# Interface mutations in a minibinder against phosphoribosyl-AMP cyclohydrolase

Target, bacterial phosphoribosyl-AMP cyclohydrolase: MEKLPDLATLKYNEQGLIPAIAQQYDTGEVLMMAWMNQTSLAETLSTGVACYWSRSRNRFWRKGESSGQVQTVKAVRLDCDKDTLLLLVDQQGVACHTGRHNCFYLEAQDGSWKTITDPEIDPEELYGK

Starting minibinder, 93 residues: GKLSRKELLRAIKIGLKEIGKIYNYALELKDEIVASGLSIKLEKRIEELIFYAAVVMFFFRTEKMSIKEFHKVMKAVKKELASIIKRFKKLKQ

Predicted complex (target, then binder):
Amino acid sequence: MEKLPDLATLKYNEQGLIPAIAQQYDTGEVLMMAWMNQTSLAETLSTGVACYWSRSRNRFWRKGESSGQVQTVKAVRLDCDKDTLLLLVDQQGVACHTGRHNCFYLEAQDGSWKTITDPEIDPEELYGK
Amino acid sequence: GKLSRKELLRAIKIGLKEIGKIYNYALELKDEIVASGLSIKLEKRIEELIFYAAVVMFFFRTEKMSIKEFHKVMKAVKKELASIIKRFKKLKQ
Repeated sequence: MEKLPDLATLKYNEQGLIPAIAQQYDTGEVLMMAWMNQTSLAETLSTGVACYWSRSRNRFWRKGESSGQVQTVKAVRLDCDKDTLLLLVDQQGVACHTGRHNCFYLEAQDGSWKTITDPEIDPEELYGK
Repeated sequence: GKLSRKELLRAIKIGLKEIGKIYNYALELKDEIVASGLSIKLEKRIEELIFYAAVVMFFFRTEKMSIKEFHKVMKAVKKELASIIKRFKKLKQ
């Protein structure tokens, strides 16, 4: 078989996982970080929609499948060590289950973790009750 | 000849449907090969083919692969899949 494109030679960790950072493609906002195995990455590439691997649930996590708040992948970038992915995505709605656009809403200030952004969408509205 | 934008997008849609059928078939075949336990080498071959097809789908969808390049890689994908199927059938005998 012909050699695979460069994206096929990724360095997965001992659990067969690679971290993936999702960044909003037009604003540059870092939305979240999650994990992929080779199969979830293959699904991401084949569908063009982000599919992660949930370590805690030991199953695929098709982000936004129920809510419609999917992440359409515009580009896939690999870091210099080939062990971390950057996904440039078009995020529908919000990326965080808290109703915030991104998951990095706690900032170290004055010896504590301070909440710096408010929810944009009521979490109950996203997932029902 | 050269294709209009509309004709190009239609050709991409048709090509993605074709490779999508191959991709889905390969996923099912992988499950059968893994369940059989007959060859770790064949398991690796089908996994590599699945990933290769996924990458091709991404590049073709995002127009980073020409129609000519797509047809070339489609021939290679079909050839490898046929080879895997033939080998798997022989191992099951």

The site on the target comprised an N-terminal stretch including Leu4, Pro5 and Leu7, a helix spanning Gln38 to Thr47, and a strand from Val73 to Val76. The binder faced this largely nonpolar surface mainly through its second helix.

All structures and outcomes here were computed, and none was measured experimentally. Each design was built from and compared with the parent, the best sequence up to that point, and its mutations were carried forward only if it improved on that parent.

## Design 1

Three binder mutations came together: isoleucine 40 to lysine, glutamate 47 to aspartate and valine 73 to tyrosine. Ile40 had no consistent target contact, while binder Glu47 and Val73 grazed target Gln38 and Glu2, respectively.

The result was a predicted gain, and this design became the parent. Binder Tyr73, on the third helix, now rested against target Leu4, while the contacts at positions 40 and 47 were unchanged. The longer reach of the ring was a plausible cause, although no mutation was isolated.

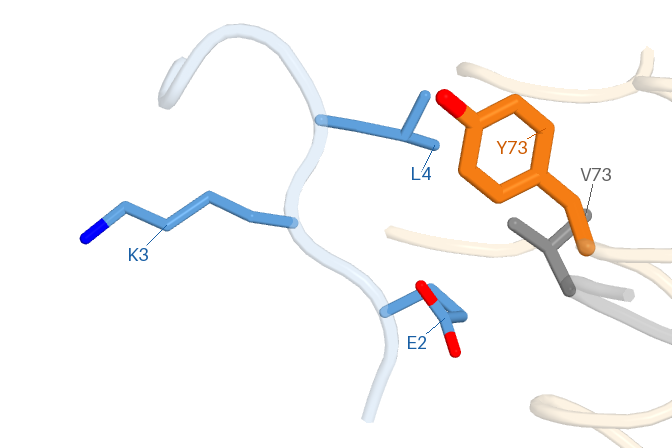
Valine 73 to tyrosine beside target Glu2, Lys3 and Leu4, with the old side chain gray, the new one orange and target residues blue. In every panel, a dashed line is a polar contact in that particular model; some don't hold up in repeat predictions, and the text doesn't count them.

## Design 2

This design changed phenylalanine 51 to asparagine, methionine 65 to isoleucine and tyrosine 73 to histidine. Phe51 had lain against target Leu7, Leu41, Ala42 and Leu45. Tyr73 contacted target Leu4, which the loop residue Met65 only brushed.

The prediction was essentially unchanged, and the parent was retained. Asn51 kept only target Leu7, while His73 and Ile65 met target Leu4 much as before. The contacts did not explain why giving up so much nonpolar packing cost so little.

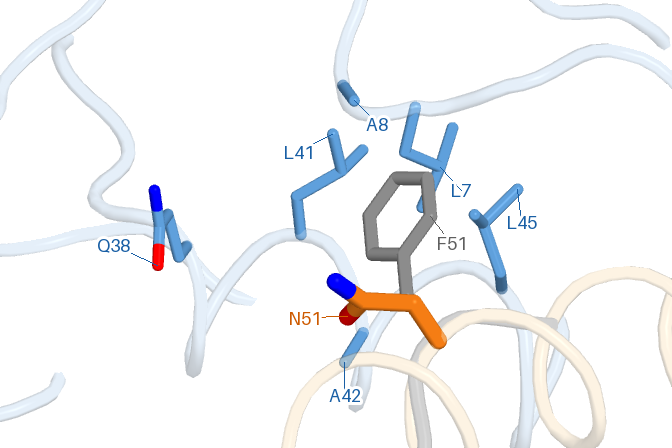
Phenylalanine 51 to asparagine, with target Leu7, Leu41, Ala42 and Leu45.

## Design 3

The mutations were aspartate 47 to threonine, phenylalanine 58 to valine and arginine 61 to isoleucine. Asp47 had grazed target Gln38, and Phe58 sat against target Leu45, Val73, Ala75 and Val76. Arg61 hydrogen-bonded to the backbone of target Leu45 and Ser46 and leaned on Thr47.

A large predicted loss followed. The binder could not be placed reliably, so no new contacts were assigned. Removing both an aromatic ring and a hydrogen-bond donor probably left this end of the helix poorly anchored.

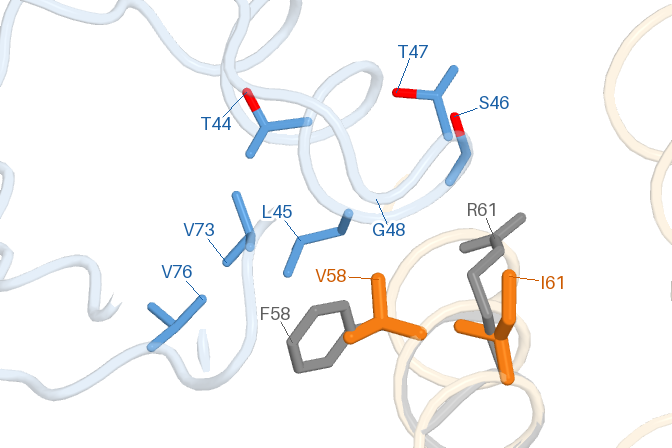
Phenylalanine 58 to valine and arginine 61 to isoleucine, overlaid on the parent's pose near target Leu45, Ser46, Thr47, Val73 and Val76.

## Design 4

Phenylalanine 58 to isoleucine was combined with lysine 72 to glycine and tyrosine 73 to threonine. Phe58 had bridged the target's helix and strand, Tyr73 touched target Leu4, and Lys72 had no regular partner.

The combination produced a large predicted loss and left the binding pose uncertain. Isoleucine, although hydrophobic, may not have filled the ring's space, but a helix-weakening glycine and the removal of Tyr73 could also have contributed.

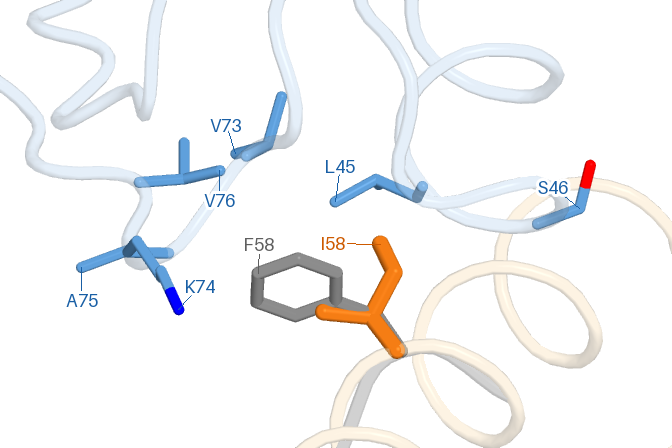
Phenylalanine 58 to isoleucine, superimposed on the parent's pose with target Leu45 and Val73 to Val76.

## Design 5

Along the second helix, the mutations were glutamate 48 to arginine, tyrosine 52 to glycine and phenylalanine 58 to serine. Glu48 had no lasting contact, Tyr52 lay against target Met1 and Leu4, and Phe58 spanned target Leu45 and the strand.

This design showed a predicted loss. Ser58 retained only target Leu45, Gly52 skimmed target Leu4 and Pro5, and Arg48 found no partner. Reduced nonpolar coverage at both aromatic positions was the likely reason.

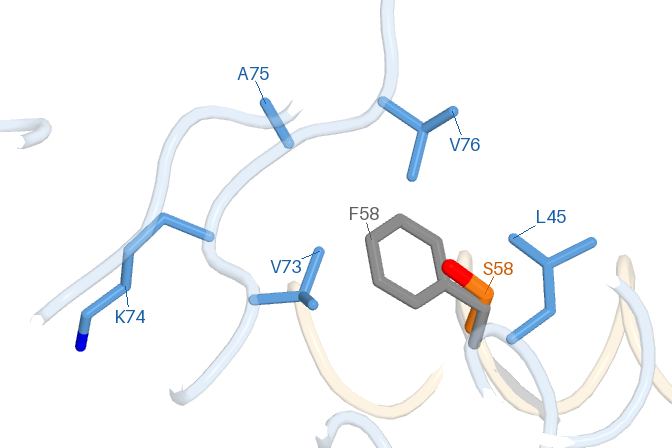
Phenylalanine 58 to serine, facing target Leu45, Val73, Ala75 and Val76.

## Design 6

This design changed phenylalanine 59 to tyrosine, arginine 61 to glutamate and methionine 65 to valine. Phe59 had contacted target Pro5, Arg61 engaged target Leu45, Ser46 and Thr47, and Met65 brushed target Leu4.

The predicted loss was large. Tyr59 touched target Pro5 and Leu7, but Glu61 and Val65 made no stable contact. Binder Ala54 lost target Ser46, although Asp47 gained a backbone hydrogen bond with target Gln38. The carbonyl oxygens at a helix's C-terminal end favor positive donors, so the charge reversal at position 61 was a likely contributor.

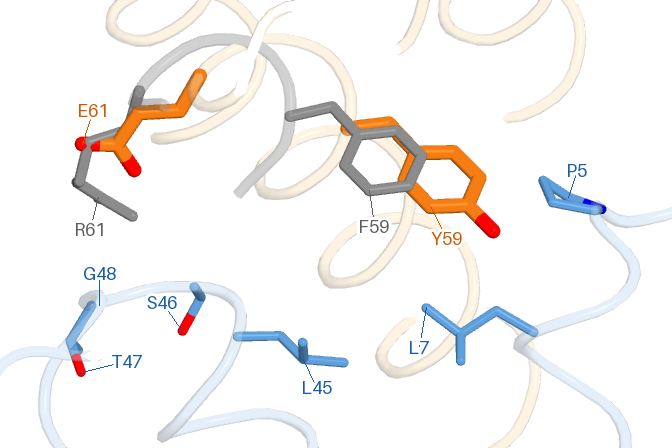
Arginine 61 to glutamate and phenylalanine 59 to tyrosine, with target Pro5, Leu7 and Leu45 to Gly48.

## Design 7

The only mutation was methionine 57 to asparagine, at a second-helix position resting on target Ser46.

It brought a predicted loss. Asn57 still met Ser46, but binder Ala54 no longer did, and Arg61 lost its hydrogen bond to target Leu45 and its contact with Thr47. New contacts from Asp47 to target Gln38 and from Phe51 to target Ala8 did not compensate. Methionine may have helped seat its neighbors.

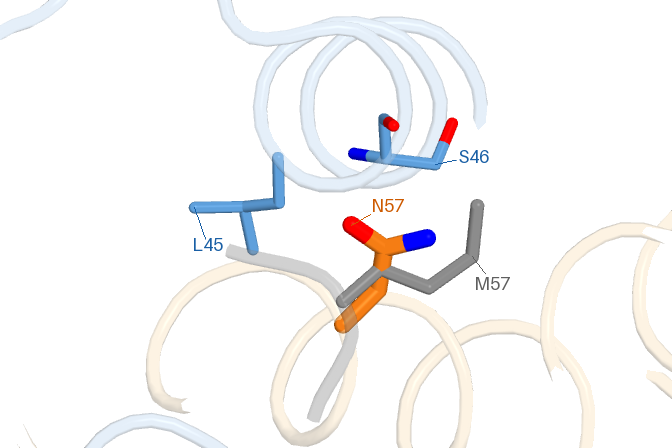
Methionine 57 to asparagine beside target Leu45 and Ser46.

## Design 8

On the binder's first helix, tyrosine 23 to asparagine replaced a ring that had leaned on target Ser46.

Neither a gain nor a loss was predicted, so the parent stood. Asn23 scarcely reached Ser46, while Ala54 gained target Leu45 and Tyr73 hydrogen-bonded to the backbone of target Lys3. The ring's contact therefore appeared peripheral.

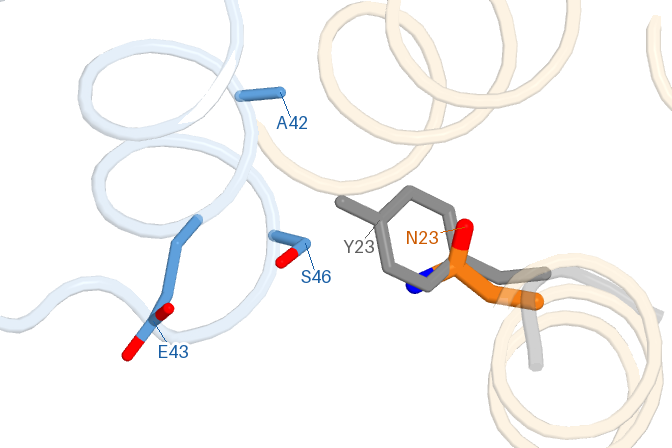
Tyrosine 23 to asparagine near target Ala42, Glu43 and Ser46.

## Design 9

Methionine 57 to phenylalanine put an aromatic ring where a flexible chain had met target Ser46.

The outcome was a large predicted loss. Phe57 kept that contact, and binder Lys72 formed a salt bridge with target Glu2. However, binder Ala54, Phe58 and Arg61 lost target Ser46, Ala75 and Thr47, respectively. The rigid ring probably kept the surrounding helix from settling closely.

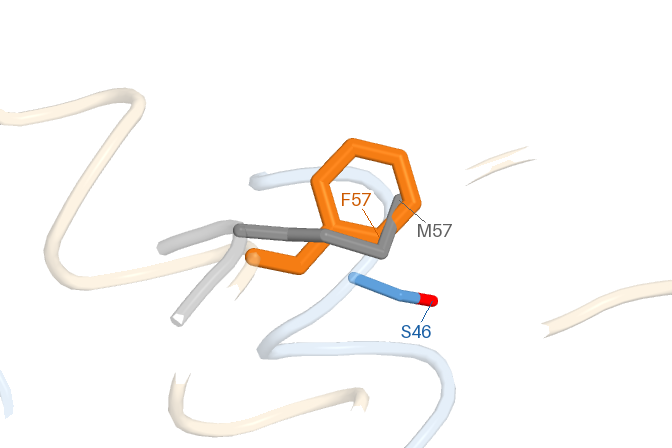
Methionine 57 to phenylalanine next to target Ser46.

## Design 10

Methionine 57 to glutamate introduced a negative charge at the same contact with target Ser46.

A loss was predicted. Glu57 both touched and hydrogen-bonded to Ser46, and Tyr73 bonded to the backbone of target Lys3, yet Arg61 lost target Thr47. Asparagine and phenylalanine had also removed that contact, suggesting that methionine's support of Arg61 mattered more than an added hydrogen bond.

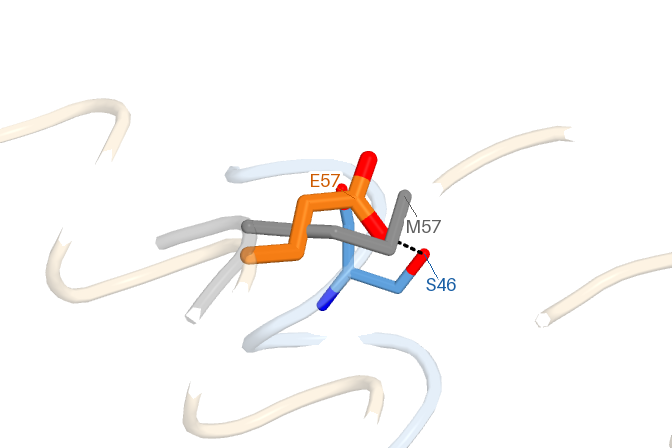
Methionine 57 to glutamate, shown with target Ser46.

## Design 11

Phenylalanine 58 to aspartate was made alone, replacing the ring that covered target Leu45, Val73, Ala75 and Val76.

This mutation caused a large predicted loss. Asp58 reached only target Leu45, and Arg61 slipped off target Thr47. A short carboxylate presumably could not span this hydrophobic patch and was costly to strip of water.

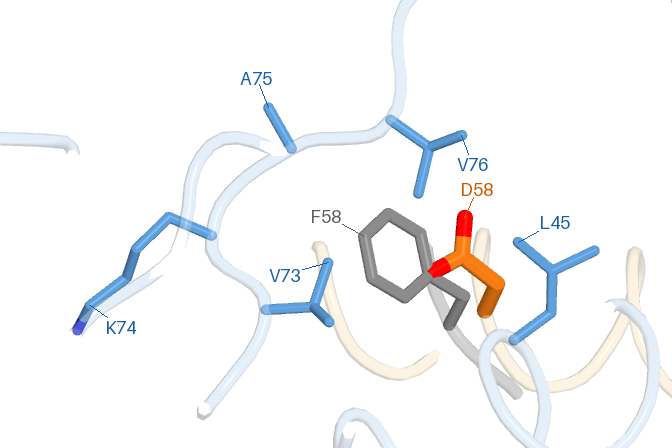
Phenylalanine 58 to aspartate, with target Leu45 and Val73 to Val76.

## Design 12

The mutations were aspartate 47 to glycine, isoleucine 50 to valine and alanine 76 to glutamate. These binder residues had made only glancing contact with target Gln38, Ala42 and Met1, respectively.

Together they gave a predicted loss. None of the replacements touched the target consistently, but such marginal contacts explained little. Glycine and valine, both poor helix formers, may have destabilized the second helix.

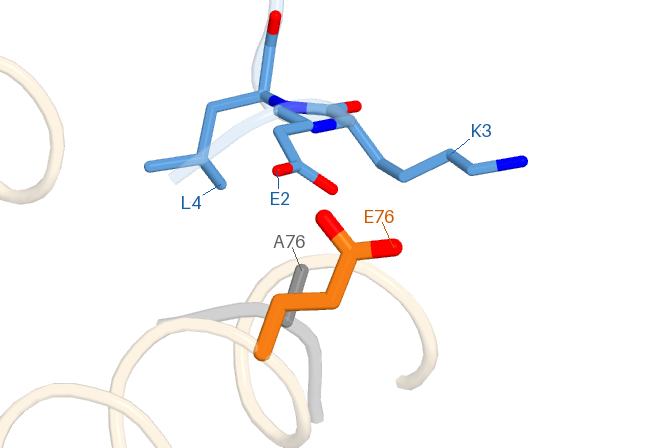
Alanine 76 to glutamate near target Glu2, Lys3 and Leu4.

## Design 13

Arginine 61 to serine shortened the side chain that had bonded to the backbone of target Leu45 and Ser46 and rested on Thr47.

The change led to a predicted loss. Ser61 had no dependable contact, although Tyr52 picked up target Pro5. Serine was probably too short to reach the carbonyls, just as glutamate had been unable to donate hydrogen bonds to them.

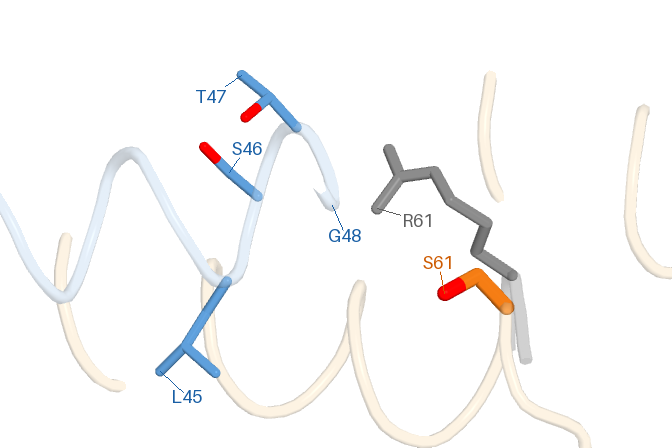
Arginine 61 to serine beside target Leu45, Ser46, Thr47 and Gly48.

## Design 14

Alanine 54 to methionine lengthened a side chain that sat against target Ala42 and Ser46.

A large loss was predicted, and no trustworthy arrangement of the complex emerged. The binder and target helices probably approached too closely here to accommodate methionine.

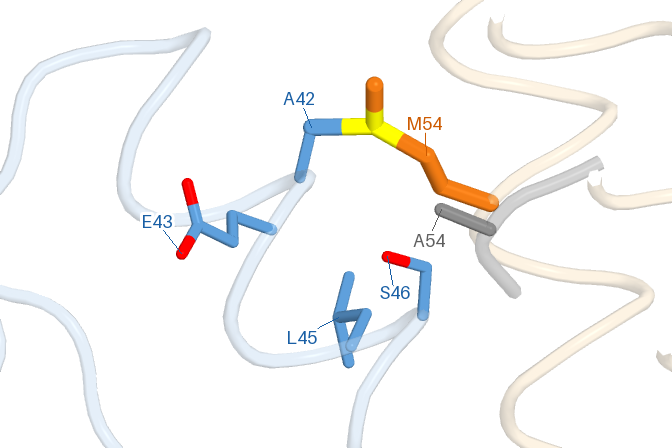
Alanine 54 to methionine, laid onto the parent's pose with target Ala42, Glu43, Leu45 and Ser46.

## Design 15

Phenylalanine 59 to tyrosine added a hydroxyl to the ring contacting target Pro5.

The prediction stayed about level, and the mutation was not kept. Tyr59 preserved the Pro5 contact, and binder Val56 gained target Leu4. This tolerance suggested that the predicted loss in design 6 arose mainly from its other mutations.

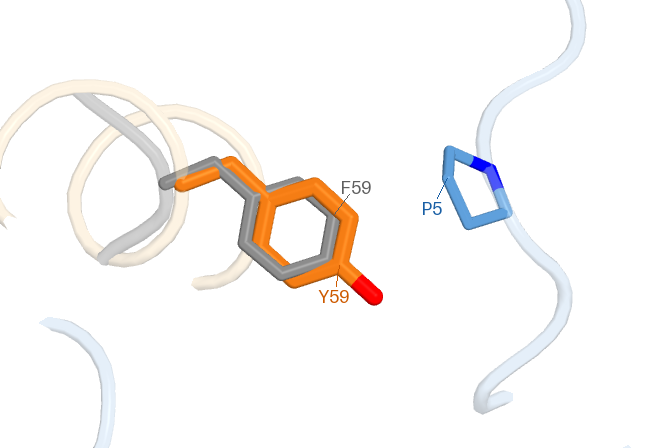
Phenylalanine 59 to tyrosine beside target Pro5.

## Design 16

On the third helix, alanine 76 to tyrosine enlarged a residue that had just reached target Met1.

The design achieved a predicted gain and became the parent. Tyr76 itself held no steady contact. Instead, Asp47 now lay against and hydrogen-bonded to target Gln38, and Phe51 reached target Leu10. The benefit seemed indirect, perhaps through a shift in how the binder sat.

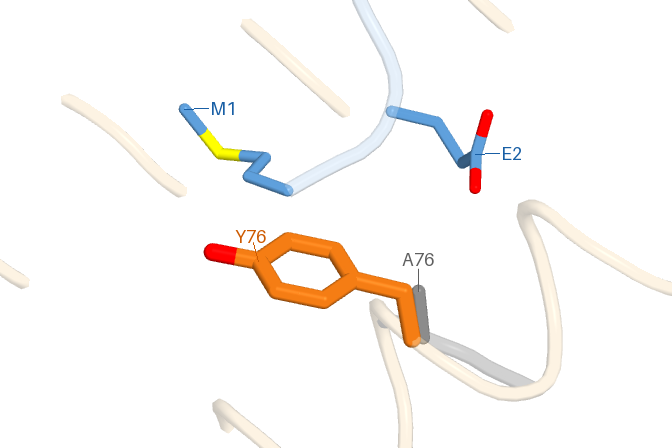
Alanine 76 to tyrosine near target Met1 and Glu2.

## Design 17

This design combined tyrosine 52 to phenylalanine, valine 55 to methionine and phenylalanine 59 to glycine. In the new parent, each had touched target Leu4, and Phe59 also met Pro5.

A predicted loss resulted. Phe52 contacted target Leu4 and Pro5, Met55 shifted to target Leu45, and Gly59 had no stable partner. Binder Lys64 bonded to the backbone of target Lys74, Tyr76 replaced Tyr73 against target Leu4, and Phe51 lost target Asp6. Either the missing ring at 59 or the added bulk at 55 could have disturbed the fit.

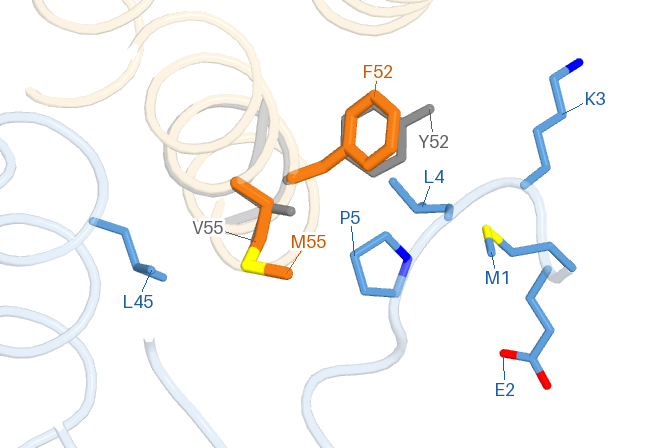
Tyrosine 52 to phenylalanine and valine 55 to methionine, with target Met1 to Pro5 and Leu45.

## Final design and preferences of the target

Design 16 was the best overall, with a large predicted gain over the start and a confidently modelled interface. It carried Lys40, Asp47 and Tyr73 from design 1, together with Tyr76.

Final sequence: GKLSRKELLRAIKIGLKEIGKIYNYALELKDEIVASGLSKKLEKRIDELIFYAAVVMFFFRTEKMSIKEFHKYMKYVKKELASIIKRFKKLKQ

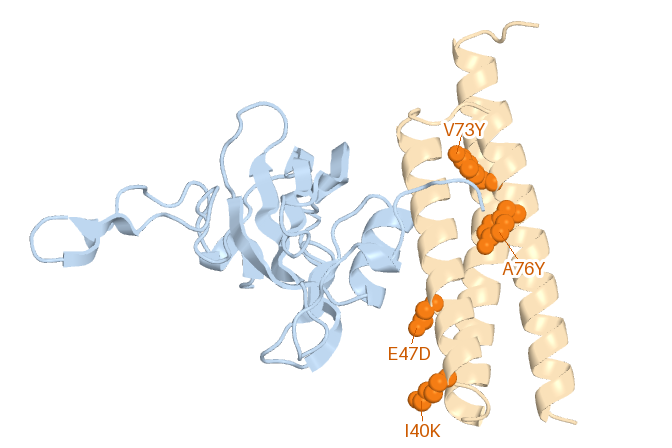
The final complex, with the target pale blue, the binder pale orange and side chains that differ from the start as orange spheres.

The predictions favored a binder helix fitted closely against the end of the target's helix, with positions 54, 57, 58 and 61 carrying the interface. They preferred a small alanine at 54 opposite target Ala42 and Ser46, a flexible, nonpolar methionine at 57, a phenylalanine at 58 bridging target Leu45 and the strand, and an arginine at 61 donating hydrogen bonds to the target backbone.

Around this core, the favored design covered target Leu4 and Pro5 with aromatic and other nonpolar side chains, and tyrosine at binder position 76 helped without a steady contact of its own. Binder positions 23 and 59 tolerated asparagine and tyrosine, respectively, and 51 tolerated asparagine in one combination.

The predictions disfavored bulk at 54, polar or aromatic replacements at 57, a negative charge at 58, and short or acidic residues at 61. Every design with a smaller residue at 58 or a new helical glycine also showed a predicted loss, although the glycines were never tested alone.